Reading a nanobody interface with ribonuclease P protein

An arginine on one of the target's helices is touched by more side chains of the starting binder than any other residue, and beside it lies a hydrophobic patch spanning helix and strands. The target is the ribonuclease P protein component of a Thermotogaceae bacterium, and the binder is a nanobody.

Target sequence: MKKHAFPKTQRLSKDSEFVQVLRRGKSIETPYFVLLYLENPYGNDRIGISVKKKFGNAVKRNRLKRWVREVFRTRGRRGKETGGAHFDMIILPRKKLSSRFEEMTFGEIAKPILECFEKVDRIARARDDAAHPILSE

Starting nanobody: QVQLQESGGGLVQAGGSLRLSCAASGSISTDPTRTWYRQAPGKQREWVATMVDLGITVYASSVEGRFTLSRDNAKNTVYLQMNSLKPEDTAVYYCNLYQLGRDYWGQGTQVTVSS

Structure prediction before any mutation:
Amino acid sequence: MKKHAFPKTQRLSKDSEFVQVLRRGKSIETPYFVLLYLENPYGNDRIGISVKKKFGNAVKRNRLKRWVREVFRTRGRRGKETGGAHFDMIILPRKKLSSRFEEMTFGEIAKPILECFEKVDRIARARDDAAHPILSE
Amino acid sequence: QVQLQESGGGLVQAGGSLRLSCAASGSISTDPTRTWYRQAPGKQREWVATMVDLGITVYASSVEGRFTLSRDNAKNTVYLQMNSLKPEDTAVYYCNLYQLGRDYWGQGTQVTVSS
């Protein structure tokens, strides 16, 4: 499935729903990122990005945000359906990334960003299997 | 069961500083999520800052750069250091602890910033 835009319905802005992900979400830790996620009832995943001012100047911070959004938009998760769990997510860069970010290309950062999203997808599939066990005898 | 006790509120002149504390007691998990909200008279409750598990902090845009969350795990206490205070920061400040599917709230502490 192809994606050509980042619609507003896929954005998690800093509002009460963003705060609920911070407060109630579960976390996934990787070397460069923490991802918080919370199941939502809206039928699609949404992404918020929190980058502290001390990560770097506005150009550096906006570049990371654009790259996260690009990976989110193009991650190959699609449109297949109305089934399965969907999540509100917040991705936060760790200190290790801020010291290395200036020298990394998009390709070098896309992999760890995508890994975060793929971990959530694996968790979603495992929960779906547990919630709908196959009755066999 | 969890109980929260806020402290450190008071009256301060604009530009001044206060440090709020929120001590938790009872059955506290290893990494509960700790949050500060505030509510001024006649306004809706406003999120201020959250410390998620792993100790990572996130702030509302209105306070980022002026307020700092920290914690003392031995005392199950979080602190909100509030610097460069403005009259707009006047509110009752509430702490929240979230763990194991439940929210716990403190009673609030009054912060008044005079011009």

Every structure and binding effect described here is a computational prediction, not a measurement. Residues are numbered sequentially along each chain, without an antibody numbering scheme. Each candidate makes replacements in the working design, the best so far, and is compared with it.

Q: The binder's Tyr98, in CDR3, rests against target Arg23 and Arg24. Should I worry about Y98R?

A: Yes, binding is predicted to worsen, so tyrosine stays. The model cannot place this candidate reliably. A likely reason is repulsion between the new positive charge and the two target arginines.

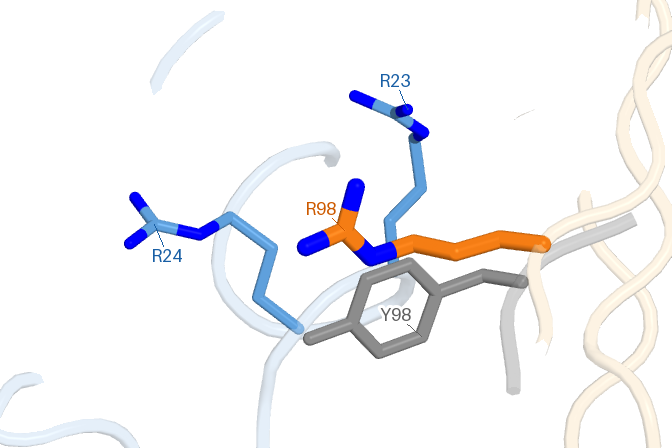
Y98R beside target Arg23 and Arg24, with the old side chain gray, the new one orange and target residues blue. Only one of the repeated predictions is pictured each time, with dashes for its possible hydrogen bonds; the text follows the consensus of the predictions, so the two can differ.

Q: The binder's Tyr59, in CDR2, grazes target Lys14, while Asp103, in CDR3, forms salt bridges with target Arg23 and Arg24. Verdict on Y59Q+D103F?

A: Detrimental in the prediction, and neither is kept. Gln59 only brushes target Lys52, and Phe103 lies against both arginines without balancing their charge. The binder's Tyr37 gains a hydrogen bond to target Arg23, while its Thr33 loses one. The missing salt bridges are a plausible cause, though the replacements were not tested separately.

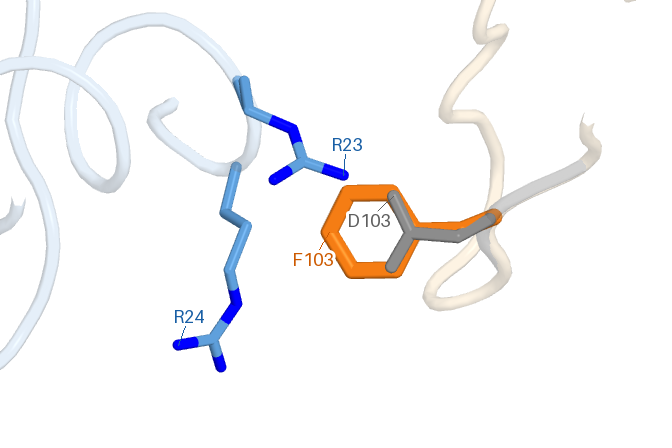
D103F with target Arg23 and Arg24.

Q: The binder's Thr50, in CDR2, sits against target Leu22. Would the T50E candidate bind more tightly or more loosely than the working design?

A: Far more loosely, by the computation, so threonine remains. No dependable binding arrangement emerges. Glutamate is longer and charged, and burying it against a leucine probably costs too much.

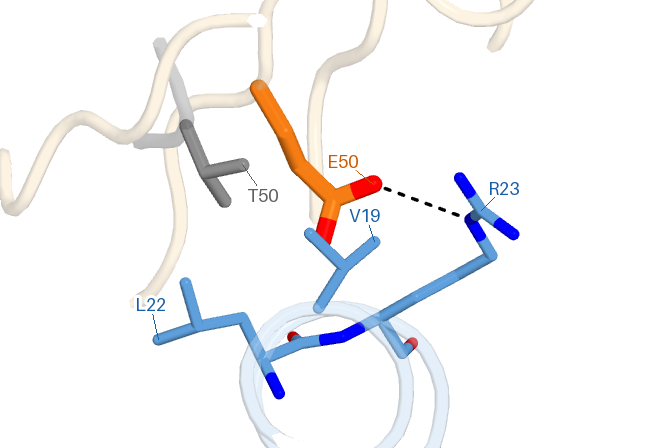
T50E near target Val19, Leu22 and Arg23.

Q: The binder's Thr33, in CDR1, leans on target Arg23 and hydrogen-bonds to its backbone, and Tyr59 skims target Lys14. If I ordered T33I+Y59R, should I expect better or worse binding?

A: Much worse; predicted binding drops sharply and the pair is discarded. The complex cannot be modelled with confidence. Isoleucine might crowd target Arg23, or the added arginine might be repelled by nearby target lysines, and this candidate cannot distinguish the two.

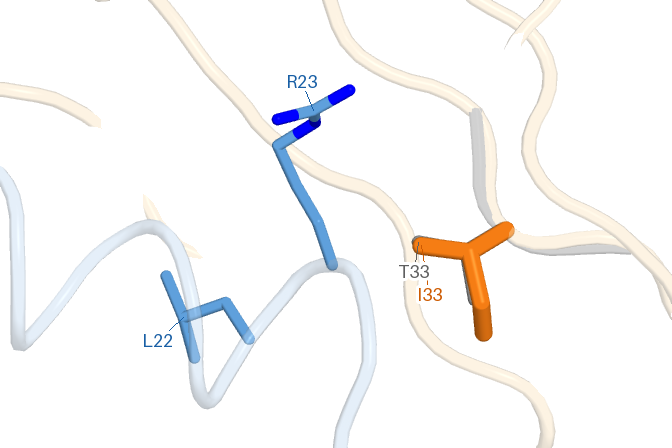
T33I near target Leu22 and Arg23, with the variant overlaid on the earlier design's pose.

Q: The binder's Val58, in CDR2, contacts target Phe18 and Leu22, and Thr33 holds target Arg23 as before. If T33I+V58A went in, would the complex be more or less stable?

A: Far less stable in the model, leaving the starting design in place. Again the binder's position is uncertain. Alanine would cover less of the hydrophobic patch. Sharing T33I with the previous candidate also puts isoleucine under suspicion, although it never appears alone.

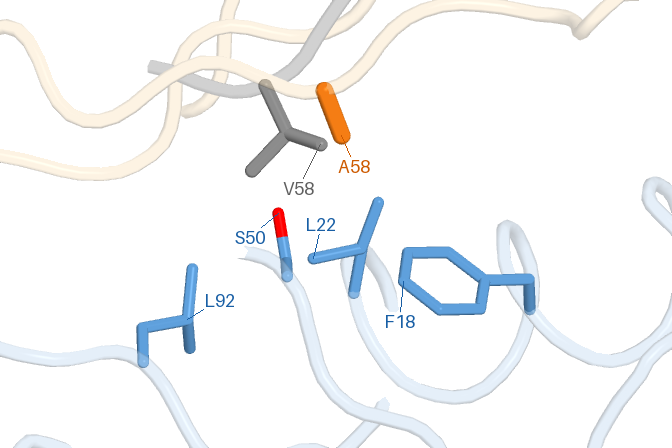
V58A among target Phe18, Leu22, Ser50 and Leu92.

Q: The binder's Thr57, in CDR2, hydrogen-bonds to Lys52 in a target loop. Is T57G any cause for concern?

A: No, it is predicted to enhance binding, and it enters the working design. Gly57 makes only glancing contact with that lysine, but the binder's Val58 now reaches target Leu92 and its framework Glu64 meets target Lys52. Removing the side chain may let this stretch settle closer, outweighing the lost hydrogen bond.

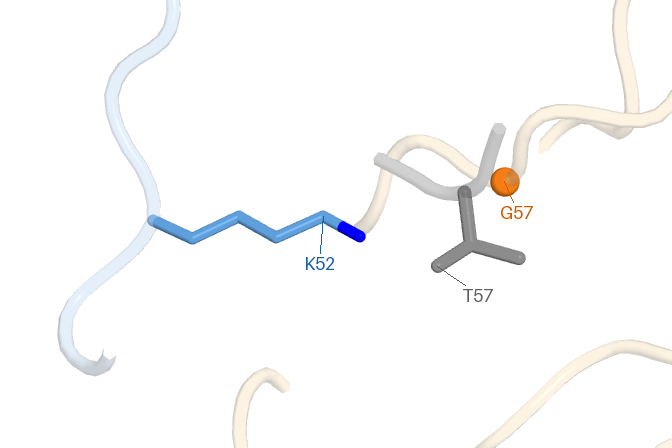
T57G next to target Lys52.

Q: The binder's Val52, in CDR2, touches Leu22 on the target's helix and Leu36 on a strand. What is the verdict on V52I?

A: Beneficial, as computed, and it is carried forward. Ile52 keeps target Leu36 but leaves Leu22, and the binder's Ile56 loses touch with target Val34. These contacts do not explain the gain. Perhaps the extra carbon fills space while preserving valine's branching next to the backbone.

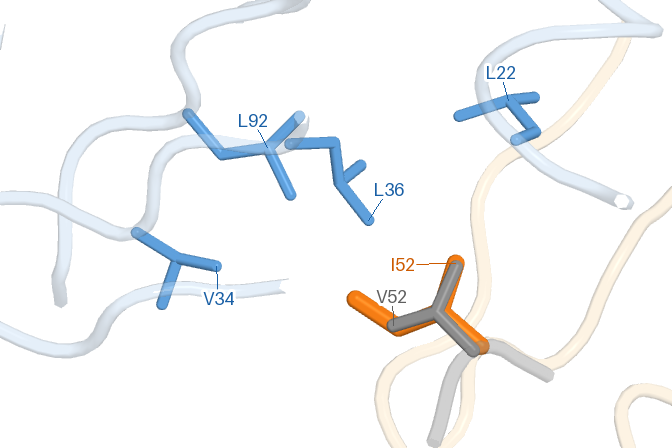
V52I among target Leu22, Val34, Leu36 and Leu92.

Q: The binder's Thr33 still contacts target Arg23 and bonds to its backbone, while Asp53, in CDR2, hydrogen-bonds to target Ser27. Does T33V+D53R bind more tightly or more loosely?

A: More tightly, the prediction says, and both join the working design. Val33 rests on target Arg23 without the hydrogen bond, and Arg53 finds no lasting partner. The binder's Ile52 and Tyr98 regain contact with target Leu22 and Arg23, respectively. Its Asn96 loses a hydrogen bond to target Arg23, and its Asp103 the salt bridge to target Arg24. Closer nonpolar packing may compensate, but neither replacement can be credited alone.

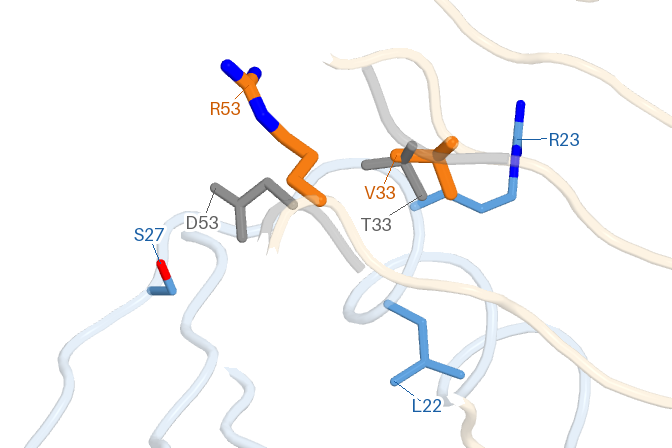
T33V+D53R with target Leu22, Arg23 and Ser27.

Q: The binder's Pro32, in CDR1, has no consistent contact with the target. If I order P32N, will it bind better or worse?

A: Neither; predicted binding is about the same, so proline stays. Asn32 also makes no regular contact, which probably explains why the change matters so little.

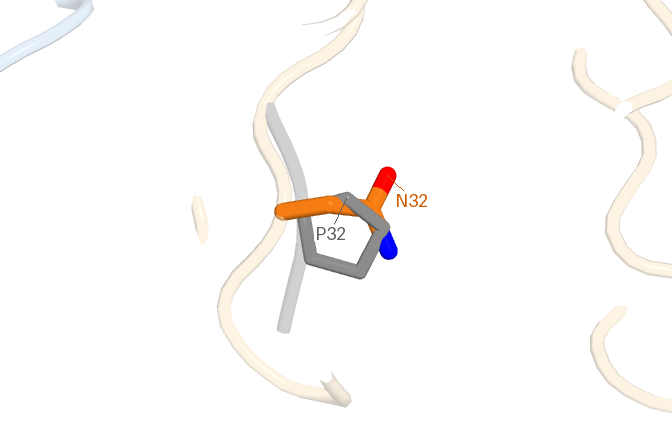
P32N, with no target residue near enough to draw.

Q: The binder's Leu54, in CDR2, lies across the target's strand residues Ser27, Glu29 and Val34. Would L54Y make the complex more or less stable?

A: Less stable, according to the model, and leucine is retained. Tyr54 keeps all three partners and adds a hydrogen bond to target Ser27. However, the binder's Val58 parts from target Leu92, and its Glu64 from target Lys52. The larger ring may shift the binder, trading packing elsewhere for one local bond.

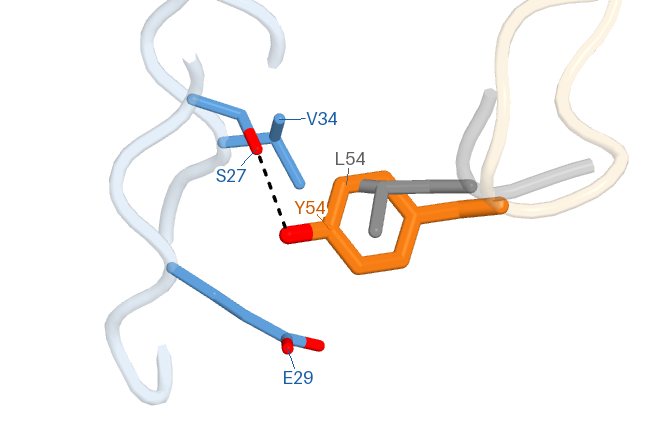
L54Y against target Ser27, Glu29 and Val34.

Q: The binder's Ile52 now touches both target Leu22 and Leu36. Need I worry about I52L?

A: Yes, weaker binding is expected, so isoleucine stays. Leu52 touches the same two leucines, yet the binder's Leu54 loses target Ser27 and its Val58 loses target Leu92. Leucine matches isoleucine in size but branches farther out, which may nudge its neighbours away.

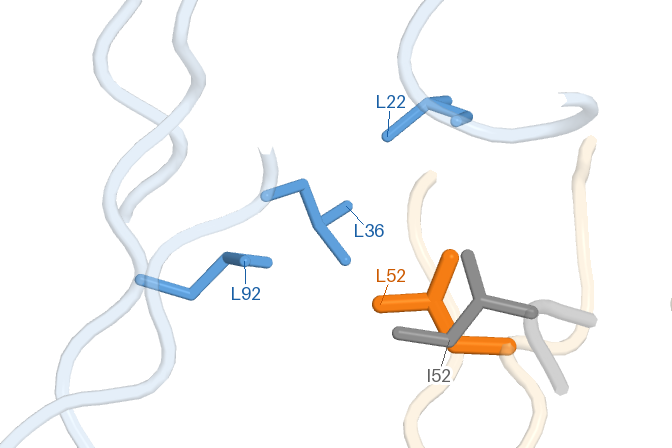
I52L with target Leu22, Leu36 and Leu92.

Q: Starting again from the binder's Ile52 against target Leu22 and Leu36, what is the verdict on I52M?

A: Strongly detrimental in the computation, and it is set aside. Met52 reaches target Leu92 as well as both earlier partners, and the binder's Trp47 picks up target Asp15. Meanwhile the binder's Leu54, Val58 and Glu64 lose target Ser27, Leu92 and Lys52, respectively. The long, unbranched chain seems to extend its own reach at its neighbours' expense.

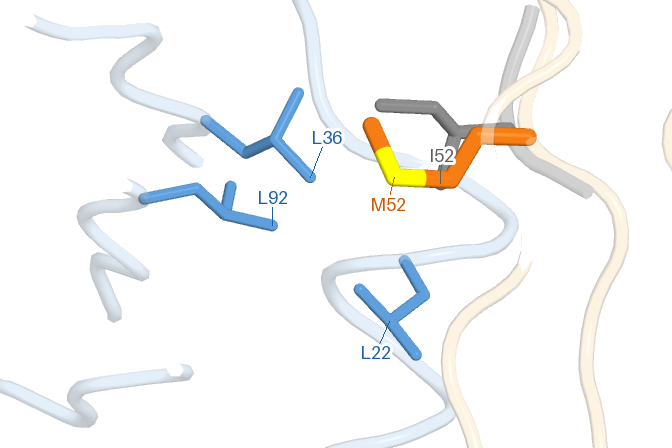
I52M with target Leu22, Leu36 and Leu92.

Q: The binder's Tyr98 lies against target Arg23 and Arg24. Could you tell me whether Y98L binds more tightly or more loosely?

A: Neither; it is predicted to bind about as well, and tyrosine is kept. Leu98 contacts both arginines, while the binder's Asn96 recovers its hydrogen bond to target Arg23 and its Asp103 the salt bridge to target Arg24. Considered alongside Y98R, this suggests that uncharged bulk matters here more than an aromatic ring.

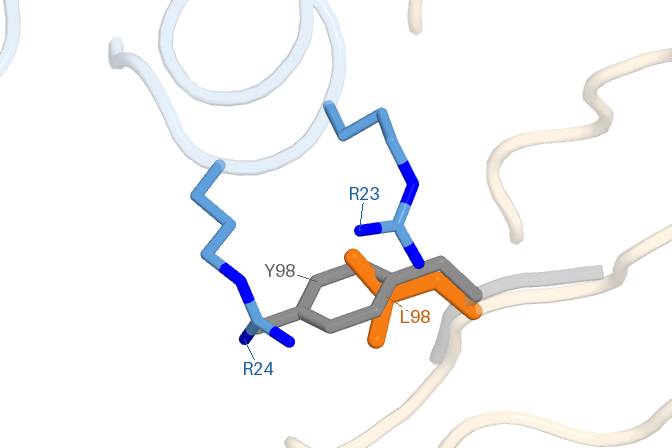
Y98L beside target Arg23 and Arg24.

Q: The binder's Ile52 spans target Leu22 and Leu36. Would an order for I52P bring better or worse binding?

A: Much worse; computed binding falls steeply, and the working design stands. Pro52 holds only target Leu36, although the binder's Ile56 regains target Val34. Proline is shorter and lacks a backbone NH, so it may both underfill the site and distort CDR2.

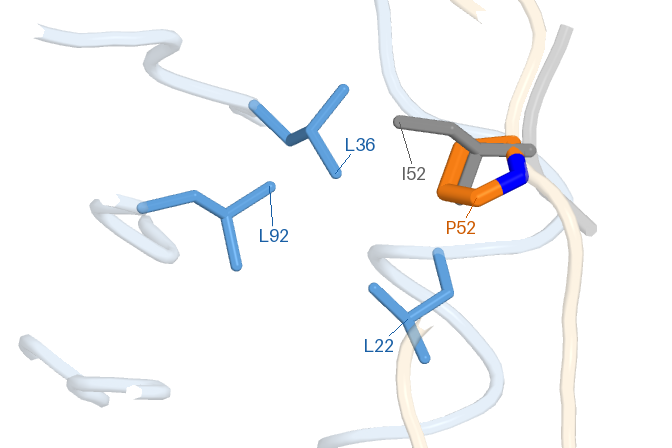
I52P with target Leu22, Leu36 and Leu92.

Q: In the working design, the binder's Gly57 hydrogen-bonds through its backbone to target Lys52, and Val58 covers target Phe18, Leu22 and Leu92. With G57L+V58N, would the complex be more or less stable?

A: Far less stable, as predicted, and neither is adopted. Leu57 hardly reaches the lysine. Asn58 keeps target Leu22 and hydrogen-bonds to target Ser50, but gives up Phe18 and Leu92. The binder's Leu54 loses target Ser27 and Val34, and its Glu64 loses target Lys52, while its Ile56 gains target Val34 and its Asp103 a salt bridge to target Arg24. Bulk at 57, polarity at 58, or both could be responsible.

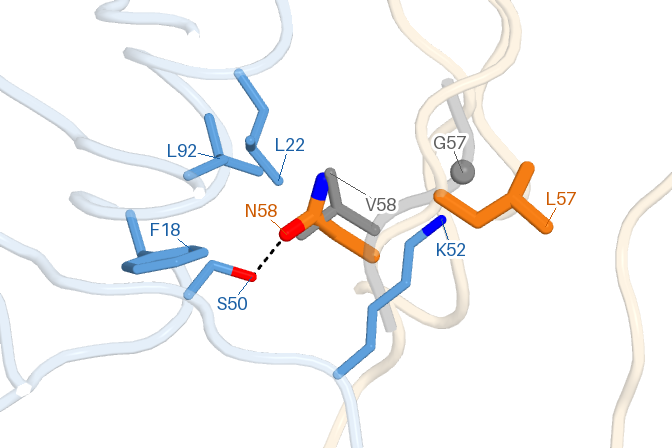
G57L+V58N with target Phe18, Leu22, Ser50, Lys52 and Leu92.

The best design overall carries T33V+V52I+D53R+T57G. It is predicted to bind far better than the starting nanobody, and its interface is modelled with confidence.

Final nanobody: QVQLQESGGGLVQAGGSLRLSCAASGSISTDPVRTWYRQAPGKQREWVATMIRLGIGVYASSVEGRFTLSRDNAKNTVYLQMNSLKPEDTAVYYCNLYQLGRDYWGQGTQVTVSS

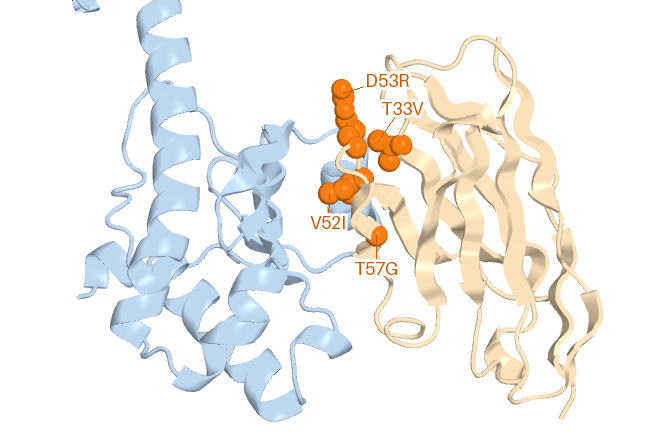
The final complex, with the target pale blue, the binder pale orange and side chains that differ from the start as orange spheres.

The predictions favor close, uncharged packing on the target's Phe18, Val19, Leu22, Leu36 and Leu92, supplied by the binder's Trp47, Thr50, Ile52 and Val58. Position 52 does best with isoleucine, ahead of valine, leucine, methionine and proline. Leucine suits binder position 54 on the target's strands better than tyrosine does. Glycine is favored at 57, where its backbone meets target Lys52, with the binder's Glu64 alongside target Lys52 and Lys53. Around target Arg23, the preferred binder has compact valine at 33, tyrosine or leucine at 98 and acidic Asp103, though the evidence for 33 and 103 comes from paired replacements.

The models argue against glutamate at binder position 50, positive charge at 98 and, less certainly, isoleucine at 33 or a smaller or polar residue at 58. They also favor shape over any single new contact, since an added hydrogen bond or a longer reach can cost the packing around it.